The target is the divalent-cation tolerance protein CutA.

Target sequence: MLKLIQTTVAEAQQAEQLARRIIERSLAACVQMVPIRSTYRWQGAIEQSAEVLLLMKTSEARATALMQFLADEHPYEVPEIVATDLTDVSEPYAAWVADQTEKDGVHT

Starting nanobody sequence: QVQLQESGGGLVQAGGSLRLSCAASGNISSRSGMGWYRQAPGKEREFVAAISYSGMTSYADSVKGRFTISRDNAKNTVYLQMNSLKPEDTAVYYCASMGRKYWGQGTQVTVSS

Predicted starting complex, target first:
């Protein structure tokens, strides 16, 4: 089962550094970065802010480690770190994601 | 209540160095990311540098190689070492929590030519 994991950060430069660290550690096969605007309530007022959404494709075996890495490295105090199952994935892509997230000597 | 207190600004000649400090106090989590932004007269506030709790750093292209951000987690303090300063670095420098939810009052940096 492949997982899609999402988080947001404030600045493109933060997203770029986080993505690099994730790929270097084989925690995800791909990190897609999308400029977004977020609307939310803060201190009684509705606010908007520019953010960068990170979409991370990973294996089930690495998903917990990726979520922990995000929690440890995240610039926000209460970050959005959410996961969803990818139930229908083309076979070549699923094989590639599995290959890219295989840690040497460890695969859980 | 969260409070961010900057210090270390001042007047310096081009080519010189300054070190800014930002101490966080109040109910801010010691695990929060910290960063620096700056605003020159007549310009929008722009990102300078950020550091996560674990030490991951990010920089604006305009300051890479000249500025270094660091933090002391035990003191809940973040630093910005600014070397090879240029007149275009003149601005008010603000410390911020990485959600941009909390800001210091700012410290003036003026770089004379």
């Amino acid at each position: 089962m492949l997982k899609l994991i999402q988080t947001t950060v404030a600045e493109a430069q933060q997203a770029e550094q986080l993505a690099r660290r994730i790929i270097e550690r084989s925690l995800a096969a791909c990190v897609q970065m999308v400029p977004i605007r977020s609307t939310y309530r803060w201190q009684g007022a509705i606010e908007q802010s520019a953010e960068v959404l990170l979409l991370m494709k990973t294996s089930e075996a690495r998903a917990t480690a990726l979520m922990q890495f995000l929690a440890d490295e995240h610039p926000y105090e209460v970050p959005e770190i959410v996961a969803t199952d990818l139930t229908d994935v083309s076979e070549p892509y699923a094989a590639w994601v599995a290959d890219q997230t295989e840690k040497d000597g460890v695969h859980t | 209540q969260v409070q961010l207190q900057e210090s270390g600004g001042g007047l310096v000649q081009a080519g010189g160095s300054l070190r800014l400090s930002c101490a966080a106090s109040g109910n801010i989590s010691s695990r929060s990311g910290m960063g620096w932004y700056r605003q020159a007269p007549g310009k929008e506030r722009e990102f300078v540098a950020a550091i996560s709790y674990s030490g991951m750093t990010s920089y604006a292209d305009s300051v890479k190689g000249r500025f270094t951000i660091s933090r002391d987690n035990a003191k809940n303090t973040v630093y910005l070492q600014m070397n090879s300063l240029k007149p275009e670095d003149t601005a008010v420098y603000y410390c911020a929590s990485m959600g941009r939810k909390y800001w210091g009052q700012g410290t003036q940096v003026t770089v004379s030519s």

However plausible, the structures and binding effects described here are computed predictions, not measurements.

## Round 1: Thr57Pro

Problem: Binder Thr57, in CDR2, only grazes target Gln17. How would you describe the impact of Thr57Pro on binding?

Solution: Negative, by prediction, so the starting design remains the parent sequence. No reliable binding pose emerges, and so faint a contact does not explain the loss.

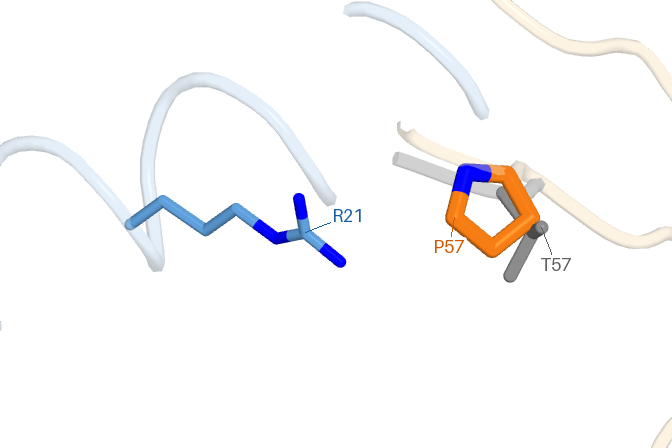
Thr57Pro near target Arg21, with the old side chain gray, the new one orange and target residues blue. Throughout, dashed lines are the polar contacts of just the one model drawn; the description keeps to bonds found in a majority of the models.

## Round 2: Ser54Ile

Problem: Binder Ser54, in CDR2, hydrogen-bonds to target Glu73. If you tried Ser54Ile, what outcome would you anticipate?

Solution: A large predicted decline, with no dependable pose. Isoleucine lacks the hydroxyl and probably puts greasy bulk against the target's carboxylate.

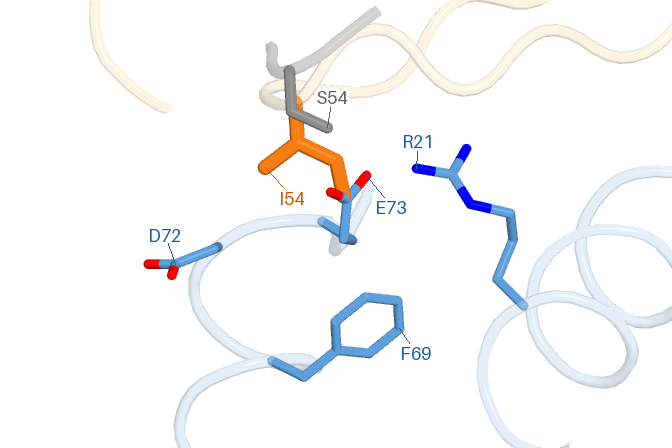
Ser54Ile laid onto the parent's pose, near target Arg21, Phe69, Asp72 and Glu73.

## Round 3: Ser32Glu+Gly33Asn

Problem: In the binder's CDR1, Ser32 brushes target Pro75 and Glu77, while Gly33 hydrogen-bonds to Pro75, backbone to backbone. Does Ser32Glu+Gly33Asn reduce binding?

Solution: Yes, predicted binding falls sharply, and the pose is uncertain. Repulsion from target Glu77 or crowding at Pro75 could be responsible, but neither change is tested alone.

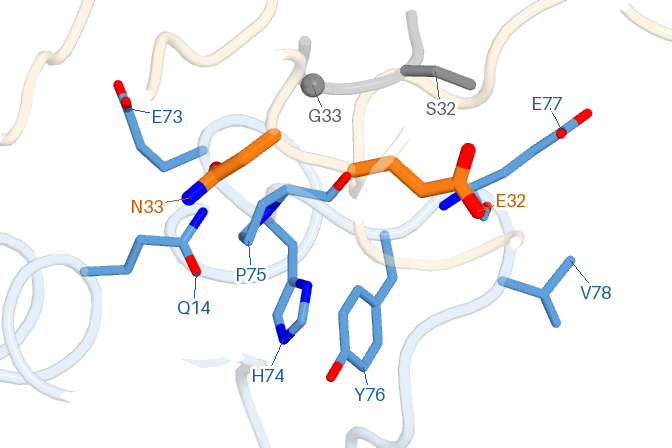
Ser32Glu+Gly33Asn laid onto the parent's pose, near target Gln14, Pro75 and Glu77.

## Round 4: Ser58Arg

Problem: Binder Ser58, in CDR2, rests against target Gln13 and Gln14 and hydrogen-bonds to Gln13's backbone. How should Ser58Arg rank against the parent sequence?

Solution: Far below it in predicted binding. The binder cannot be placed reliably, perhaps because arginine is too long to fit against this target helix.

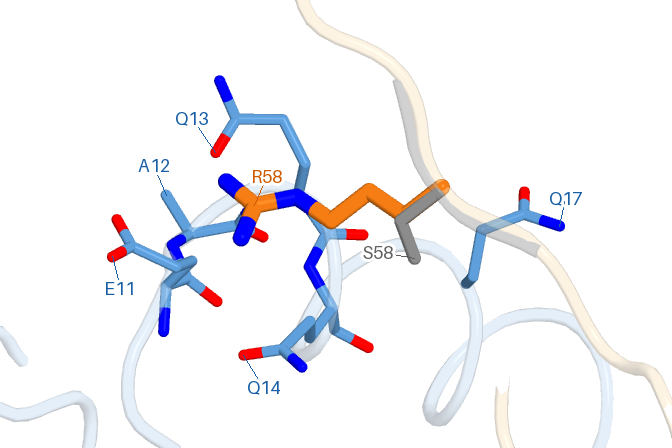
Ser58Arg laid onto the parent's pose, near target Gln13, Gln14 and Gln17.

## Round 5: Thr57Pro+Gly99Arg

Problem: Binder Thr57 grazes target Gln17, and Gly99, in CDR3, scarcely reaches target Tyr76. How would you describe the impact of Thr57Pro+Gly99Arg?

Solution: Positive, by prediction, and both changes enter the parent sequence. Arg99 lies against target Trp42 and Tyr76 and hydrogen-bonds to Val78's backbone, while Pro57's backbone bonds to target Arg21. Since proline alone fares worse, the gain probably comes from arginine, whose flat, cationic tip suits aromatic rings.

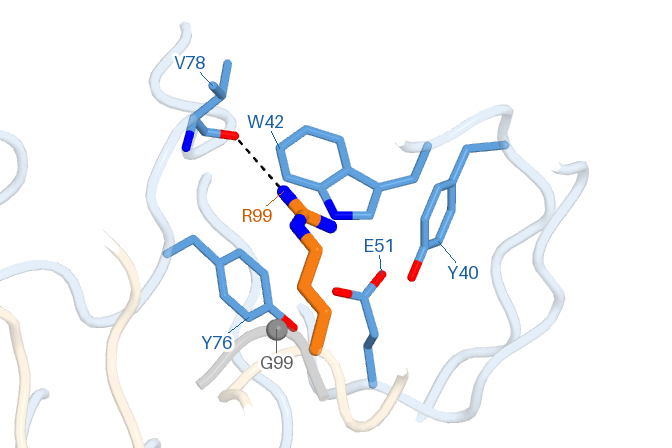
Gly99Arg near target Trp42, Glu51, Tyr76 and Val78.

## Round 6: Met98Tyr

Problem: Binder Met98, in CDR3, contacts target Gln14, Pro75 and Tyr76. What would you anticipate from Met98Tyr?

Solution: A steep predicted decline. Tyrosine touches target Ala10, Gln14 and Tyr76, but binder Arg99 and Arg100 lose their respective hydrogen bonds to the target backbone at Val78 and Ala10. The rigid ring may displace its neighbours.

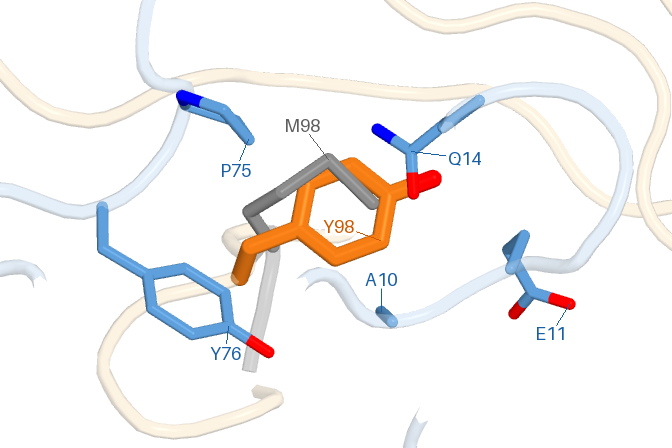
Met98Tyr near target Ala10, Gln14, Pro75 and Tyr76.

## Round 7: Arg99Asn

Problem: Binder Arg99 engages target Trp42, Tyr76 and the Val78 backbone. Does Arg99Asn reduce binding?

Solution: Yes, it is predicted to. Asparagine keeps only the Tyr76 contact, probably being too short to reach the others.

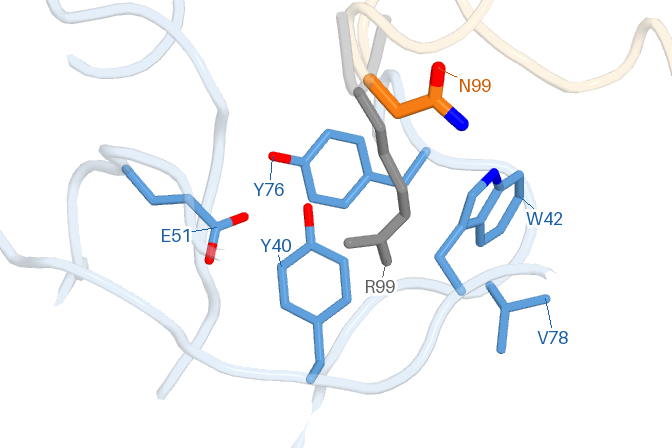
Arg99Asn near target Trp42, Tyr76 and Val78.

## Round 8: Met98Asp

Problem: Binder Met98 sits against target Gln14, Pro75 and Tyr76. How should Met98Asp rank against the parent sequence?

Solution: Far above it in predicted binding, and the change is carried forward. Asp98 still touches target Tyr76 and hydrogen-bonds to Glu77's backbone, while binder Arg100 settles against target Ala10. The shorter side chain may let CDR3 seat better, whether or not the new bond matters.

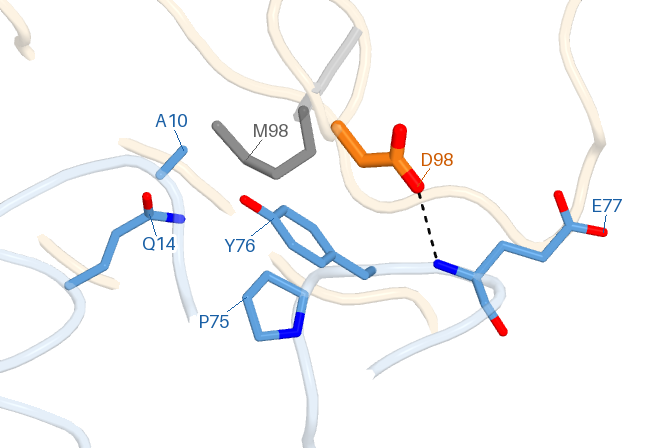
Met98Asp near target Ala10, Pro75, Tyr76 and Glu77.

## Round 9: Arg31Lys

Problem: Binder Arg31, in CDR1, makes glancing contact with target Glu77. How would you describe the impact of Arg31Lys?

Solution: Negligible, by prediction, so Arg31 stays. Lysine keeps both the positive charge and the marginal contact, which likely explains the tie.

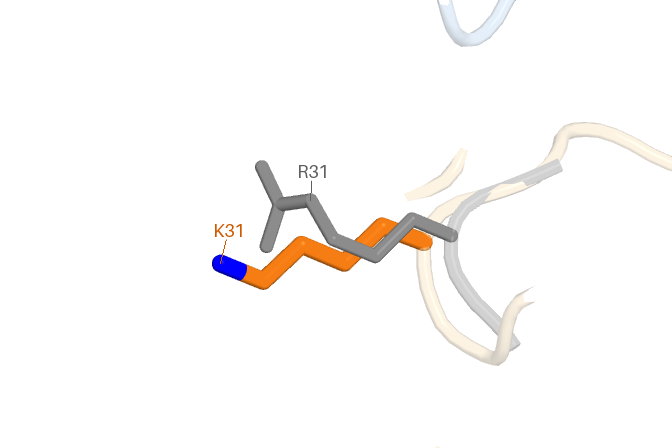
Arg31Lys, with no target residue close enough to draw.

## Round 10: Arg99Glu

Problem: Binder Arg99 spans target Trp42 and Tyr76 and bonds to Val78's backbone. If you tried Arg99Glu, what would you anticipate?

Solution: A large predicted decline. Of those contacts only Tyr76 survives, and binder Lys101 loses its hydrogen bond to target Trp42's backbone. Glutamate cannot replace arginine as a hydrogen-bond donor, and nearby target Glu51 may repel it.

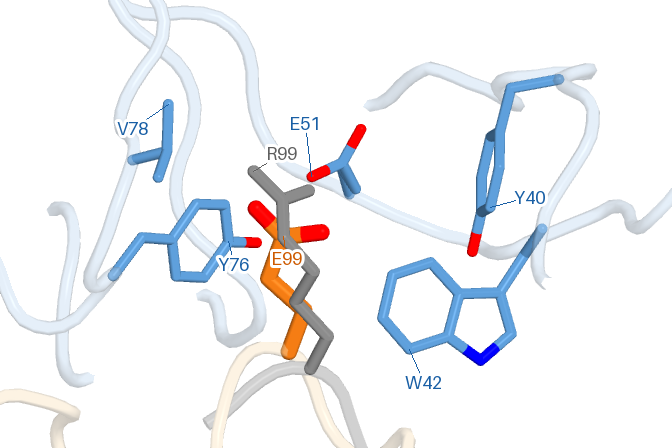
Arg99Glu near target Trp42, Glu51, Tyr76 and Val78.

## Round 11: Ser58Gly

Problem: Binder Ser58 now leans on target Gln14. Does Ser58Gly reduce binding?

Solution: Yes, modelled binding weakens. Glycine gives up Gln14 and only skims target Gln17, suggesting that serine's small side chain fills useful space.

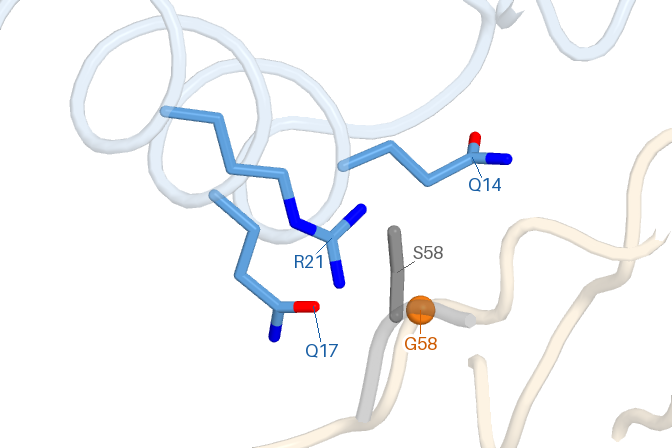
Ser58Gly near target Gln14, Gln17 and Arg21.

## Round 12: Gly33Phe

Problem: Binder Gly33 shares a backbone hydrogen bond with target Pro75. Where should Gly33Phe rank against the parent sequence?

Solution: Far below it in predicted binding. The ring contacts target Gln14 and Pro75, but the backbone bond disappears, and binder Asp98 comes close to the like-charged target Glu77. Glycine probably allows a close approach that bulk prevents.

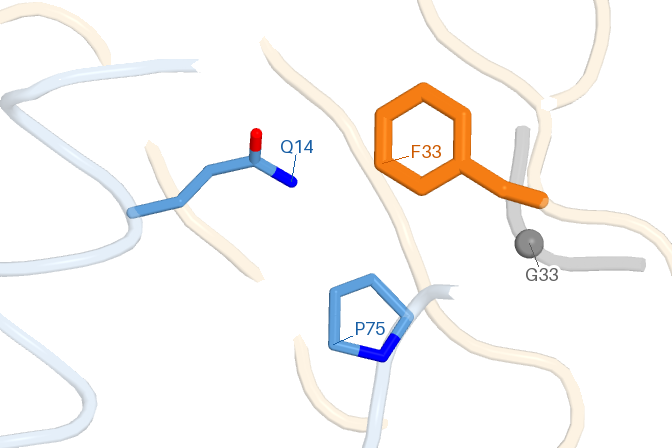
Gly33Phe near target Gln14 and Pro75.

## Round 13: Asp98Ser+Arg100Ser

Problem: Binder Asp98 contacts target Tyr76 and Glu77's backbone. Its CDR3 neighbour Arg100 forms a salt bridge with target Glu11 and hydrogen-bonds to the Ala10 and Ala50 backbones. How would you describe the impact of Asp98Ser+Arg100Ser?

Solution: Strongly negative, by prediction, with no trustworthy pose. Losing arginine's charge and reach is a plausible cause, though the two changes cannot be separated here.

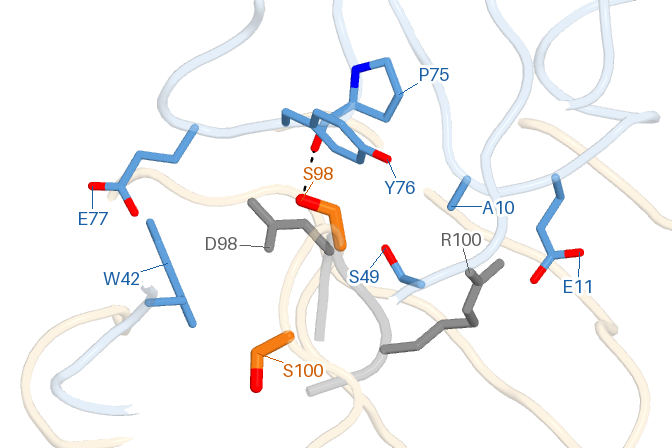
Asp98Ser+Arg100Ser near target Ala10, Glu11, Tyr76 and Glu77.

## Round 14: Asp98Phe

Problem: Binder Asp98 lies along the target loop carrying Tyr76 and Glu77. What outcome would you anticipate from Asp98Phe?

Solution: A severe predicted decline, leaving the pose unresolved. As with tyrosine, an aromatic ring seems too bulky here.

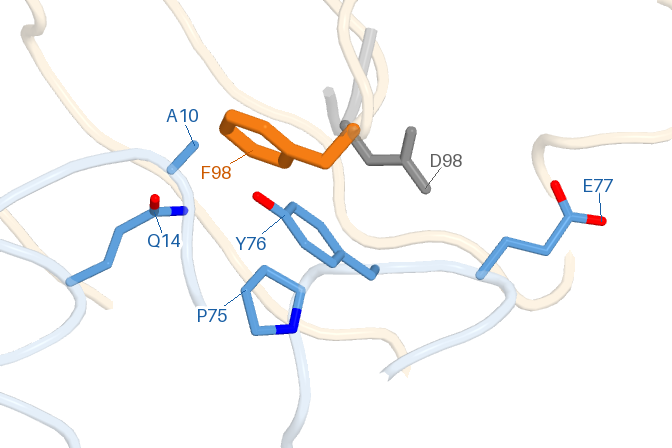
Asp98Phe near target Gln14, Pro75, Tyr76 and Glu77.

## Round 15: Ser58Gln

Problem: Binder Ser58 touches target Gln14. Does Ser58Gln reduce binding?

Solution: Yes, computed binding drops. Glutamine hydrogen-bonds to target Gln14 and reaches Gln17, but binder Ser54 loses its bond to target Glu73, and binder Asp61 approaches the like-charged target Glu16. The longer side chain may shift CDR2, costing more than it adds.

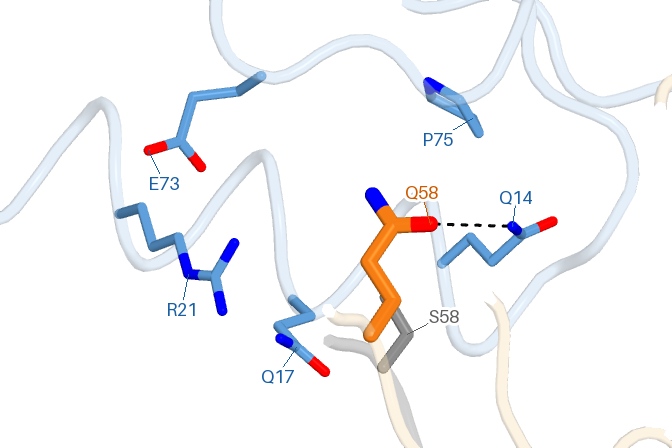
Ser58Gln near target Gln14, Gln17, Arg21 and Glu73.

## Round 16: Ser52Leu+Lys101Tyr

Problem: Binder Ser52, in CDR2, hydrogen-bonds to target Glu73's backbone. Lys101, in CDR3, forms a salt bridge with target Glu47 and bonds to the Trp42 and Gln43 backbones. How should Ser52Leu+Lys101Tyr rank against the parent sequence?

Solution: Far below it in predicted binding. Leucine meets target Pro75 and tyrosine meets target Trp42 and Glu47, but all those polar links vanish. Added surface contact apparently cannot replace them, though either change could be responsible.

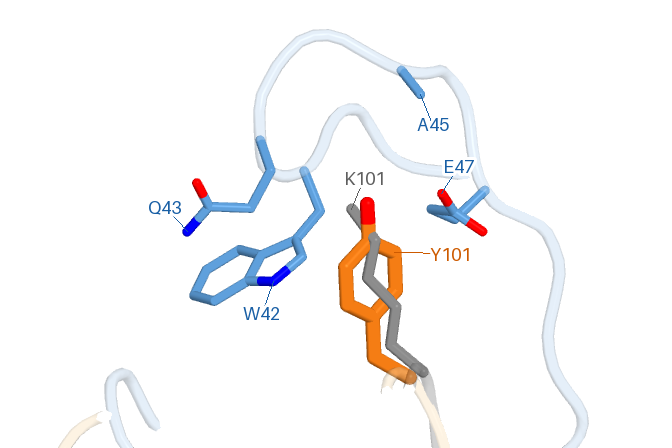
Lys101Tyr near target Trp42, Gln43, Ala45 and Glu47.

## Round 17: Asp98Gly

Problem: Binder Asp98 touches target Tyr76 and hydrogen-bonds to Glu77's backbone. How would you describe the impact of Asp98Gly?

Solution: Negligible, by prediction, so Asp98 stays. Glycine merely brushes target Ala10, Pro75 and Tyr76. This suggests that aspartate's advantage over methionine lies more in shedding bulk than in its charge or hydrogen bond.

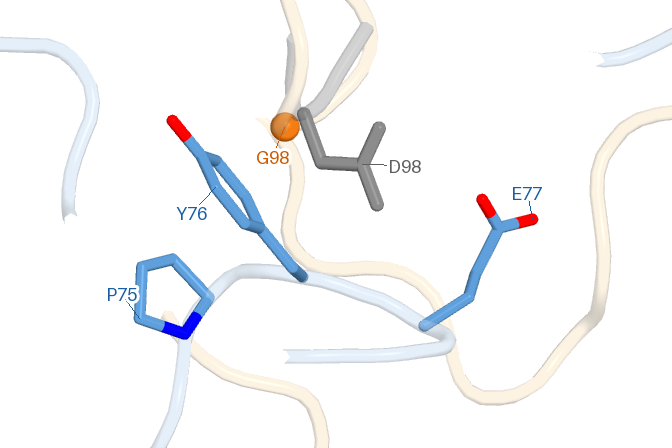
Asp98Gly near target Pro75, Tyr76 and Glu77.

## What CutA wants from a binder

The best design carries Thr57Pro+Met98Asp+Gly99Arg and is predicted to bind far better than the start, with a confidently modelled interface.

Final sequence: QVQLQESGGGLVQAGGSLRLSCAASGNISSRSGMGWYRQAPGKEREFVAAISYSGMPSYADSVKGRFTISRDNAKNTVYLQMNSLKPEDTAVYYCASDRRKYWGQGTQVTVSS

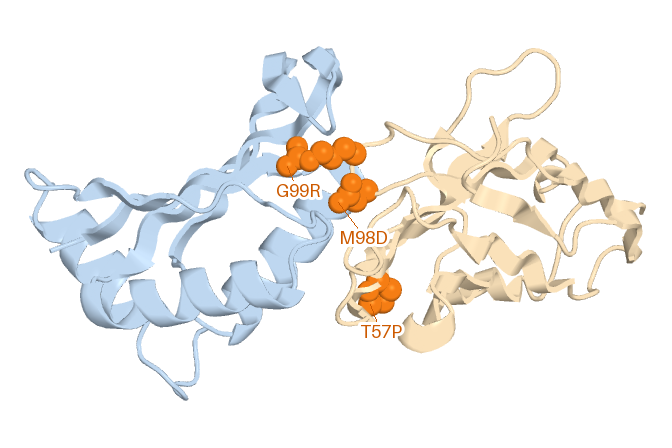
The final complex, with the target pale blue, the binder pale orange and the Thr57Pro+Met98Asp+Gly99Arg side chains as orange spheres.

The predictions favor a CDR3 with a small residue at 98, aspartate or glycine, followed by long, positive side chains. Binder Arg99 reaches target Trp42, Tyr76 and the Val78 backbone. Binder Arg100 and Lys101 pair with target Glu11 and Glu47, although each is tested only alongside another change.

Elsewhere on the binder they favor compact residues: Gly33 against the backbone of target Pro75, Ser54 and possibly Ser52 at target Glu73, and Ser58 beside target Gln14. Binder position 31 accepts arginine or lysine, and Pro57 shows no benefit alone.

They disfavor aromatic rings at binder positions 33 and 98, a short or acidic residue at 99, hydrophobic bulk at 54, and either lengthening or removing the side chain at 58.